User: The target is a cyanobacterial cyclase/dehydrase, possibly just one domain of it: MMPVAAAAPAARVLLKGKDGTYTASMFVATTPKRAWAVLTNYEGLAGQLPDLKASKLLKRQGNKLELQHTYQAPYTFGRRIQATLEMTETPIRKLSYTLIRGDQIRRLQGSWTITPVQGGVQLRHQIQVDPEVPALMRPIYNDLFETNLQQSMQILRKLMEQPG

The starting binder is a nanobody: DVQLVESGGGLVHPGGSLRLSCAASGRTSGIFLTGWFRQAPGKDREFVAAILWRSDSAYYADSVQGRFTISRDNDKNSVYLQMNSLKPEDTAVYYCAAAAGRRRGGYVIFHYYWGRGTQVTVSS

Computed backbone of the complex, before any changes:
């Protein structure tokens, strides 16, 4: 008596963690090369990902590069803040990053991994962030940051699944 | 789109009180966070207080904790800052600010609004 085959599963972001330490993952119906191309289009992703307004390449040396990010977020009521990140690229597999310097950010580091699976890739983002916000504002910061993580994953999935 | 208008500023003696009001008008749906900032001459704009609309949870800068109280009207389009035990160092232009979330397709986009400010002067 079950209805005709259940509706196709909605793509889900699996978000785990709390208080600035998170892992987000989901399946993306794309190739590892396409996923990598989207993920490393640093300047093109600015303005498309939540809170990221600019990403500027400062220098590159082999598989390491420095990016200056400009963020605009609700907890600053839209005031812009900057962070300089060192990115380490392992092509088509892994992108790691650490904070070199930043306004109102004590720690920011993490990695993106692309794992081939049947039908596509498993995209995984690990992040540790420690913002300089008043202690009583941390719950607001955490809620908004977690929303940002989920929205970023969905945006990247949409870009990676487009022809191209 | 959203206009924020502050009022209630003025001149008071040290130890006095003032109540600032911020009225939001226009496309106010989606506002979820409002707050107060202040800027003294020659200084950077600094955070004073904020209130989350969902829970009415309030947050304060250390310099005003225990002296200032942020609150919302039950009609939810006005935010107030009750300032007690005022000191000369509280002299500044006080600005109301708001953050709103808006849906666009499958995403939420944030917009930010600032008022023009109201002067508070604490002087003998």
């Amino acid at each position: 008596m079950m209805p005709v085959a259940a509706a196709a599963p909605a793509a889900r972001v699996l978000l785990k963690g709390k208080d600035g330490t998170y892992t987000a993952s989901m399946f993306v119906a794309t190739t590892p090369k396409r996923a990598w191309a989207v993920l490393t289009n640093y300047e093109g992703l600015a303005g498309q990902l939540p809170d990221l307004k600019a990403s500027k390449l400062l220098k590159r040396q082999g598989n390491k590069l420095e990016l200056q990010h400009t963020y605009q977020a609700p907890y600053t009521f839209g005031r812009r803040i900057q962070a300089t990140l060192e990115m380490t690229e392992t092509p088509i597999r892994k992108l790691s990053y650490t904070l070199i310097r930043g306004d109102q950010i004590r720690r920011l580091q993490g990695s993106w991994t692309i794992t081939p699976v049947q039908g596509g890739v498993q995209l995984r983002h690990q992040i540790q962030v420690d913002p300089e916000v008043p202690a009583l504002m941390r719950p607001i910061y955490n809620d908004l940051f977690e929303t940002n993580l989920q929205q970023s994953m969905q945006i990247l999935r949409k870009l990676m699944e487009q022809p191209g | 789109d959203v206009q924020l208008v502050e009022s209630g500023g003025g001149l008071v003696h040290p130890g006095g009180s003032l109540r600032l009001s911020c009225a939001a008008s226009g496309r106010t749906s989606g506002i979820f966070l409002t707050g107060w900032f202040r800027q003294a001459p020659g200084k950077d704009r600094e955070f004073v207080a904020a209130i989350l609309w969902r829970s009415d949870s309030a947050y304060y800068a250390d310099s005003v904790q225990g002296r200032f109280t942020i609150s919302r009207d039950n009609d939810k389009n006005s935010v107030y800052l009750q300032m007690n035990s005022l000191k000369p160092e509280d002299t500044a232009v006080y600005y109301c600010a708001a953050a709103a979330g808006r849906r666009r397709g499958g995403y939420v986009i944030f917009h930010y609004y600032w008022g023009r400010g109201t002067q508070v002067t604490v002087s003998s």

Where do they meet?

Advisor: The site combines a target loop, including Pro74 and Phe77, with helical residues such as Leu136, Met137, Ile140, Leu144 and Gln151. All three of the binder's CDR loops and some framework residues take part, mostly through nonpolar packing. Numbering is sequential along each chain, rather than by an antibody scheme. Every structure and outcome here is computed, not measured.

User: Each round is compared with the baseline, the best design so far. How would the binder fare with isoleucine in place of Val108?

Advisor: Likely on par with the baseline, so the swap is not kept. Either residue at this CDR3 position hydrogen-bonds to the target's Gln151 through its backbone, which may explain why an extra carbon matters little.

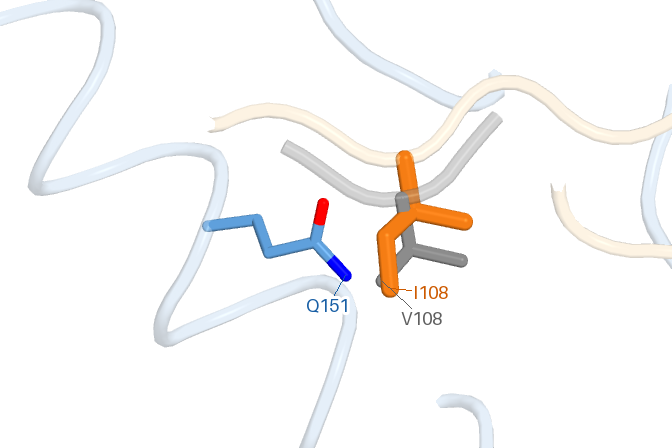
Isoleucine (orange) in place of Val108 (gray), with the target's Gln151 (blue). The close-ups each come from a single predicted structure, whose polar contacts are dashed; some don't hold up in repeat predictions, and the text doesn't count them.

User: Is glycine in place of Ala97 favourable?

Advisor: No, it is predicted to be unfavourable and is dropped. Ala97, at the base of CDR3, packs against the target's Phe77, while the glycine variant has no reliable docked position. Losing the methyl group may both remove support for that ring and loosen the loop.

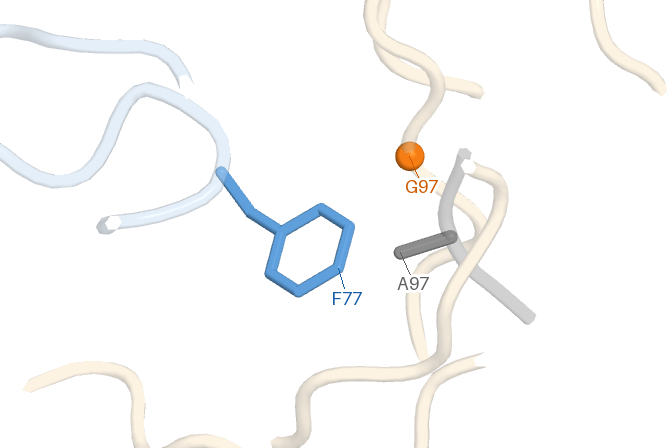
Glycine in place of Ala97, with the target's Phe77.

User: Should histidine in place of Phe110 count as a downgrade?

Advisor: No, it is predicted to be a lateral move, and the baseline stands. Both rings rest on the target's Pro74 from CDR3. Flat rings often stack well on proline, and a smaller, more polar one apparently serves here too.

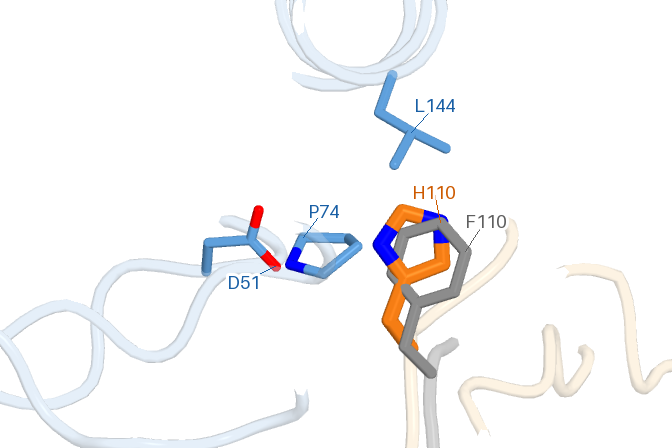
Histidine in place of Phe110, with the target's Asp51, Pro74 and Leu144.

User: Tell me whether arginine in place of Tyr112 leaves binding better or worse.

Advisor: Worse, by prediction, so tyrosine stays. This CDR3 residue lies across the target's Gln72, Ala73, Pro74, Phe77 and Gly78. With arginine, the complex cannot be modelled confidently. A flexible, charged chain is probably a poor substitute for a broad ring against that loop.

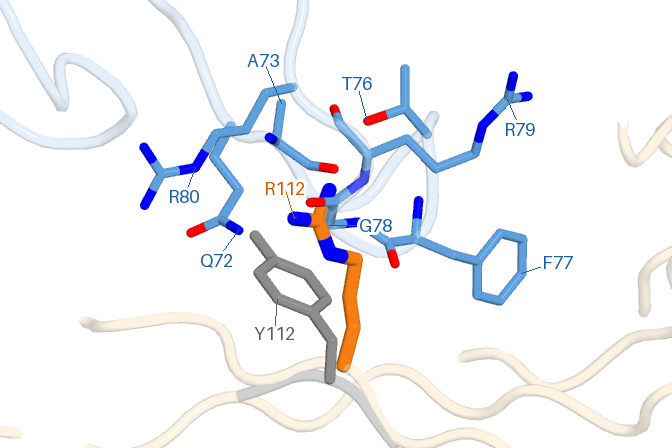
Arginine in place of Tyr112, laid onto the earlier pose, with the target's Gln72, Ala73 and Thr76 through Arg80.

User: How does binding shift, if at all, with tyrosine in place of Phe110?

Advisor: Predicted binding shifts upward, and this becomes the baseline. The ring still sits on the target's Pro74, and the binder's Ala99 now packs there as well. The loop may settle more snugly around the proline, though no hydrogen bond from the new hydroxyl appears to account for the gain.

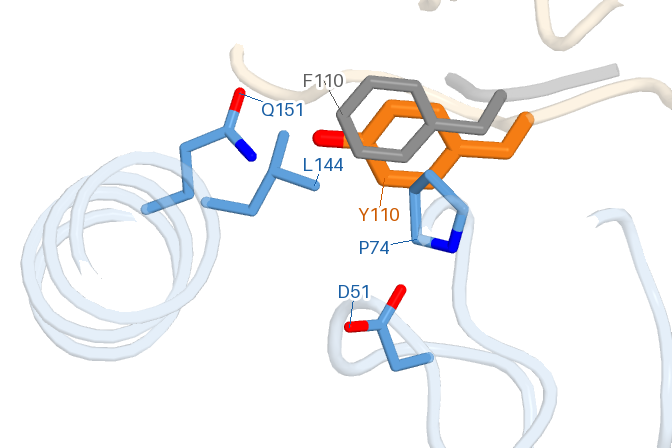
Tyrosine in place of Phe110, with the target's Asp51, Pro74, Leu144 and Gln151.

User: How would phenylalanine in place of Tyr59 fare?

Advisor: Likely about level with the baseline, so it is not adopted. Tyr59 in CDR2 covers the target's Leu136, Met137 and Ile140, and phenylalanine keeps all but Met137. The ring seems to do most of the work on this greasy patch.

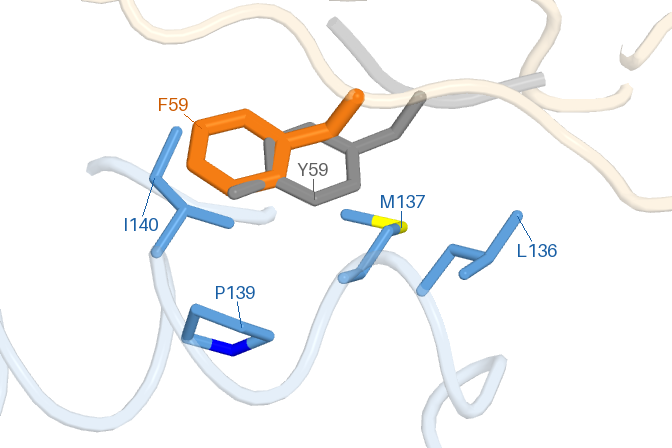
Phenylalanine in place of Tyr59, with the target's Leu136, Met137, Pro139 and Ile140.

User: Is glutamine in place of Tyr112 a favourable change?

Advisor: No, the prediction is unfavourable, and it is discarded. The binder docks differently: Gln112 leaves the target's Gln72 to Gly78 stretch, packs on Pro134 and Leu136, and hydrogen-bonds to the backbone of Ala135 and Leu136. Together with the arginine result, this suggests that tyrosine helps hold the binder's orientation.

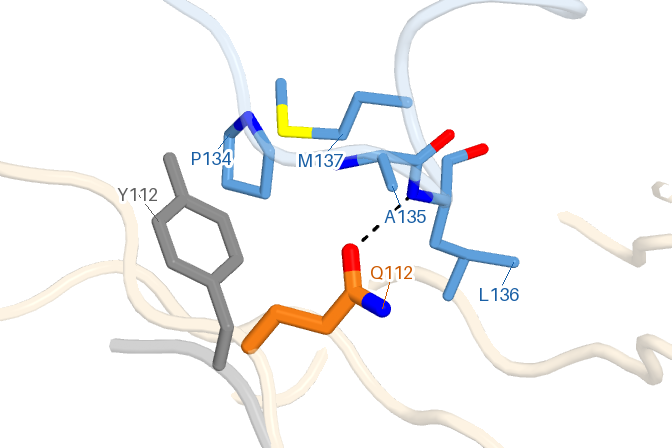
Glutamine in place of Tyr112, with the old binder laid onto the new pose beside the target's Pro134 through Met137.

User: Is it a downgrade to put glutamine in place of Phe32 and tyrosine in place of Gly106?

Advisor: Yes, a predicted downgrade, and neither is kept. Phe32 in CDR1 packs on the target's Pro74 and Leu144, whereas glutamine only grazes Leu144. In CDR3, Tyr106 reaches the target's Ala10 and Lys158, where glycine has no steady contact, but the binder's Val108 loses its hydrogen bond to Gln151. Either swap could be responsible.

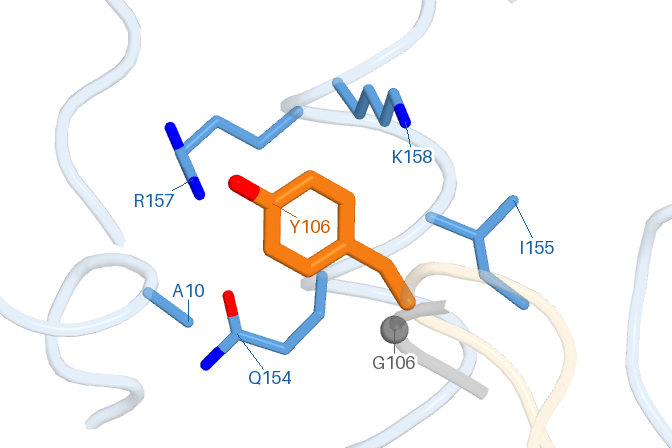
Tyrosine in place of Gly106, with the target's Ala10, Gln154, Ile155, Arg157 and Lys158.

User: Does glutamine in place of Leu52 leave binding better or worse?

Advisor: Better, as modelled, making this the new baseline. Both residues pack from CDR2 against the target's Ile140, so the contacts do not explain the gain. Possibly glutamine keeps that packing while offering a polar tip to water.

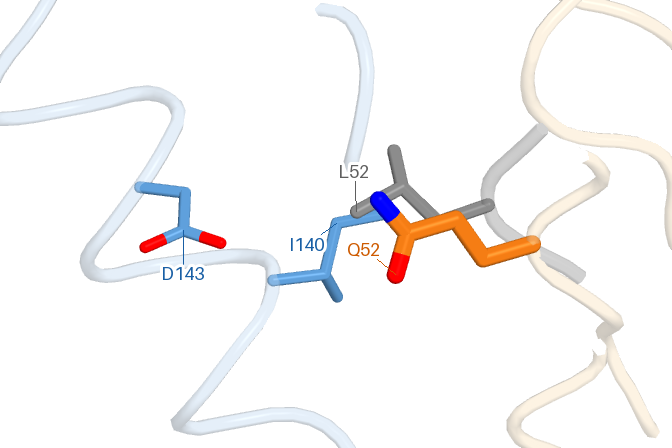
Glutamine in place of Leu52, with the target's Ile140 and Asp143.

User: Which way, if any, does binding shift with leucine in place of Ala99?

Advisor: Sharply downward in the prediction, so it is dropped. Alanine in CDR3 touches the target's Pro74. Leucine adds Phe77, and the binder's Tyr112 gains a hydrogen bond to the backbone of Gln72. However, the binder's Phe32, Ala50 and Trp114 lose their packing on Pro74, Phe77 and Arg79, respectively. Leucine may crowd its neighbours off the loop.

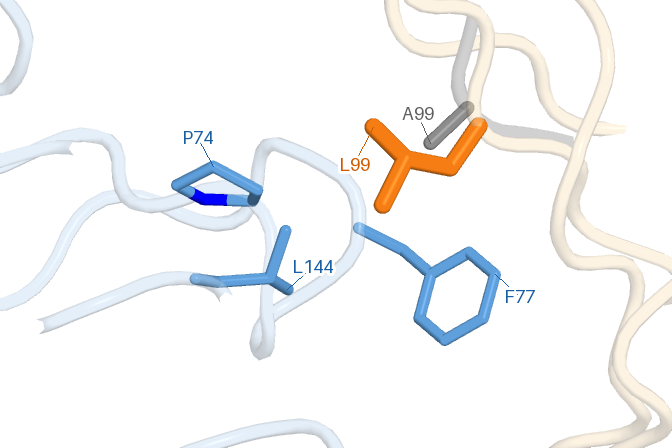
Leucine in place of Ala99, with the target's Pro74, Phe77 and Leu144.

User: Were the binder to carry tryptophan in place of Phe32, how would it fare?

Advisor: Likely far worse, and phenylalanine stays. Phe32 fits against the target's Pro74 and Leu144, but the tryptophan variant yields no trustworthy pose. Its double ring is perhaps too bulky for that space.

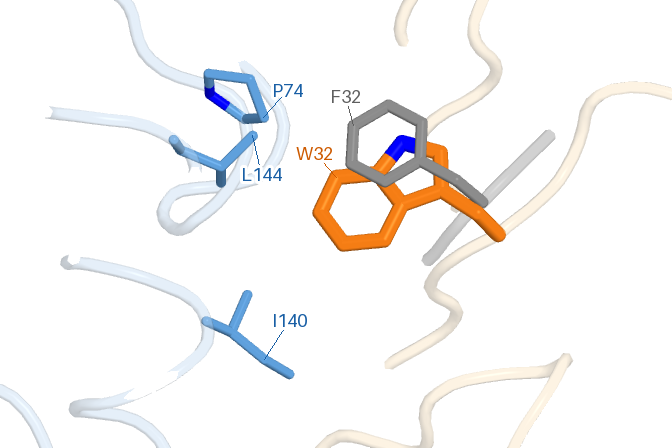
Tryptophan in place of Phe32, with the target's Pro74, Ile140 and Leu144.

User: Is it favourable to combine glutamine in place of Phe32 with proline in place of Gln52?

Advisor: No, it is predicted to be strongly unfavourable, and both are discarded. The swaps replace residues that pack on the target's Pro74, Leu144 and Ile140, and the resulting placement is uncertain. Glutamine gives up a nonpolar ring and proline could distort CDR2, but their effects cannot be separated.

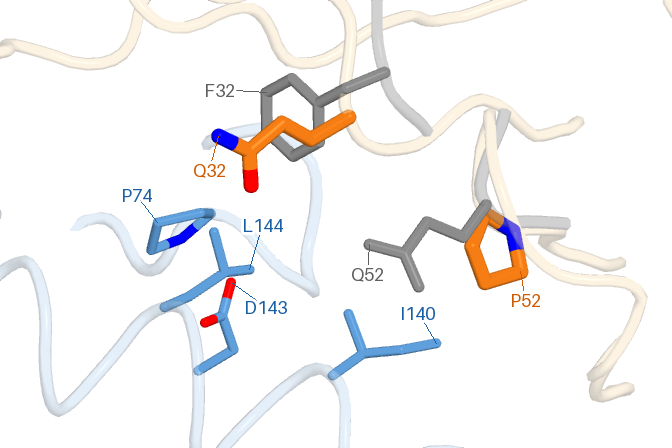
Glutamine in place of Phe32 and proline in place of Gln52, with the target's Pro74, Ile140, Asp143 and Leu144.

User: Would valine in place of Ala99, with isoleucine in place of Val108, be a downgrade?

Advisor: No, a predicted upgrade, and both enter the baseline. Val99 touches the target's Phe77 as well as Pro74, and Ile108 keeps the backbone hydrogen bond to Gln151. The binder's Phe32 loses Pro74, and its Trp114 loses a hydrogen bond to the backbone of Phe77. Isoleucine alone is neutral on the starting design, which hints that valine fills a space too tight for leucine, but valine is not tested alone.

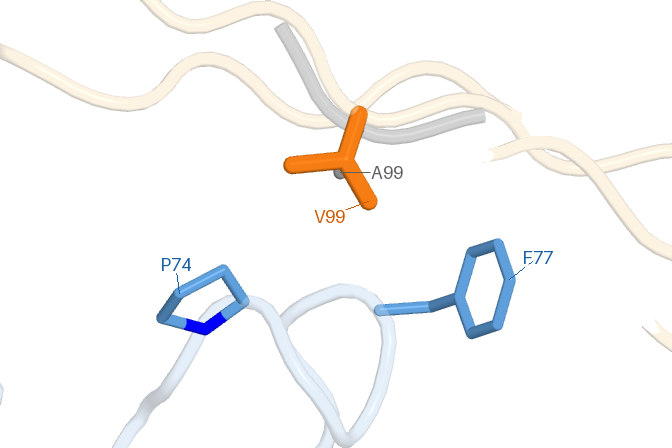
Valine in place of Ala99, with the target's Pro74 and Phe77.

User: Tell me whether isoleucine in place of Tyr110 makes binding better or worse.

Advisor: Much worse, according to the prediction, so tyrosine remains. In this baseline it spans the target's Pro74 and Leu144, while isoleucine reaches only Pro74. A new hydrogen bond from the binder's Tyr59 to the backbone of Leu136 does not compensate. Since phenylalanine and histidine are also tolerated here, a flat ring seems to matter more than greasiness.

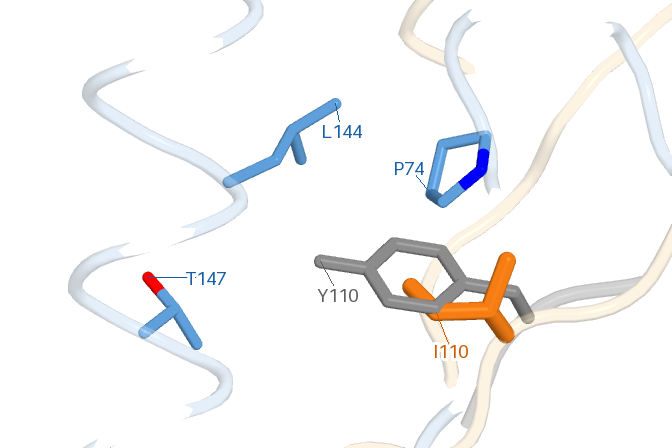
Isoleucine in place of Tyr110, with the target's Pro74, Leu144 and Thr147.

User: How does binding shift with methionine in place of Thr34 and glycine in place of Asp56?

Advisor: It is not expected to shift appreciably, and neither is kept. Either residue at position 34 in CDR1 only brushes the target's Phe77, and neither at position 56 in CDR2 makes steady contact. Both positions seem peripheral.

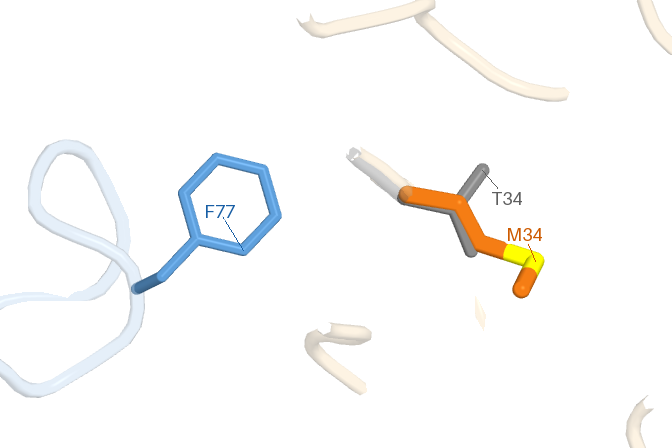
Methionine in place of Thr34, with the target's Phe77.

User: Which design comes out best?

Advisor: The one carrying Gln52, Val99, Ile108 and Tyr110: DVQLVESGGGLVHPGGSLRLSCAASGRTSGIFLTGWFRQAPGKDREFVAAIQWRSDSAYYADSVQGRFTISRDNDKNSVYLQMNSLKPEDTAVYYCAAVAGRRRGGYIIYHYYWGRGTQVTVSS

It is predicted to bind far better than the starting design, and its interface is modelled with confidence.

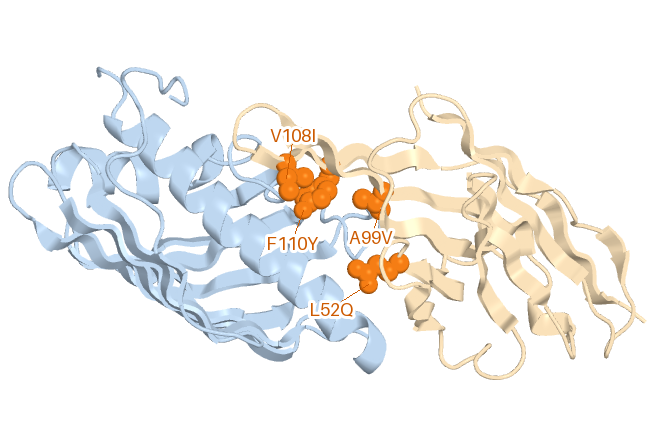
The final complex, with the target pale blue, the binder pale orange and the side chains that differ from the start as orange spheres.

User: What does this target want from a binder?

Advisor: The predictions favor a close, largely nonpolar fit around the target's Pro74 and Phe77. On the binder, that means tyrosine at 112 across the loop, a ring at 110, preferably tyrosine, and phenylalanine at 32 against the target's Leu144. Compact side chains suit the space beside Phe77: alanine at 97 and probably valine at 99. The binder's Leu33, Phe37 and Ala50 also surround that ring, though none is varied here.

Along the helices, the predictions favor a ring at binder position 59 over the target's Leu136 and Ile140, and glutamine over leucine at 52. Valine or isoleucine at 108 preserves the backbone hydrogen bond to Gln151, while the binder's Tyr107, also unvaried, packs nearby and hydrogen-bonds to the target's Lys158.

They disfavor extra bulk such as tryptophan at 32 or leucine at 99, glycine at 97, and giving up the rings at 110 or 112, even when new hydrogen bonds appear in exchange.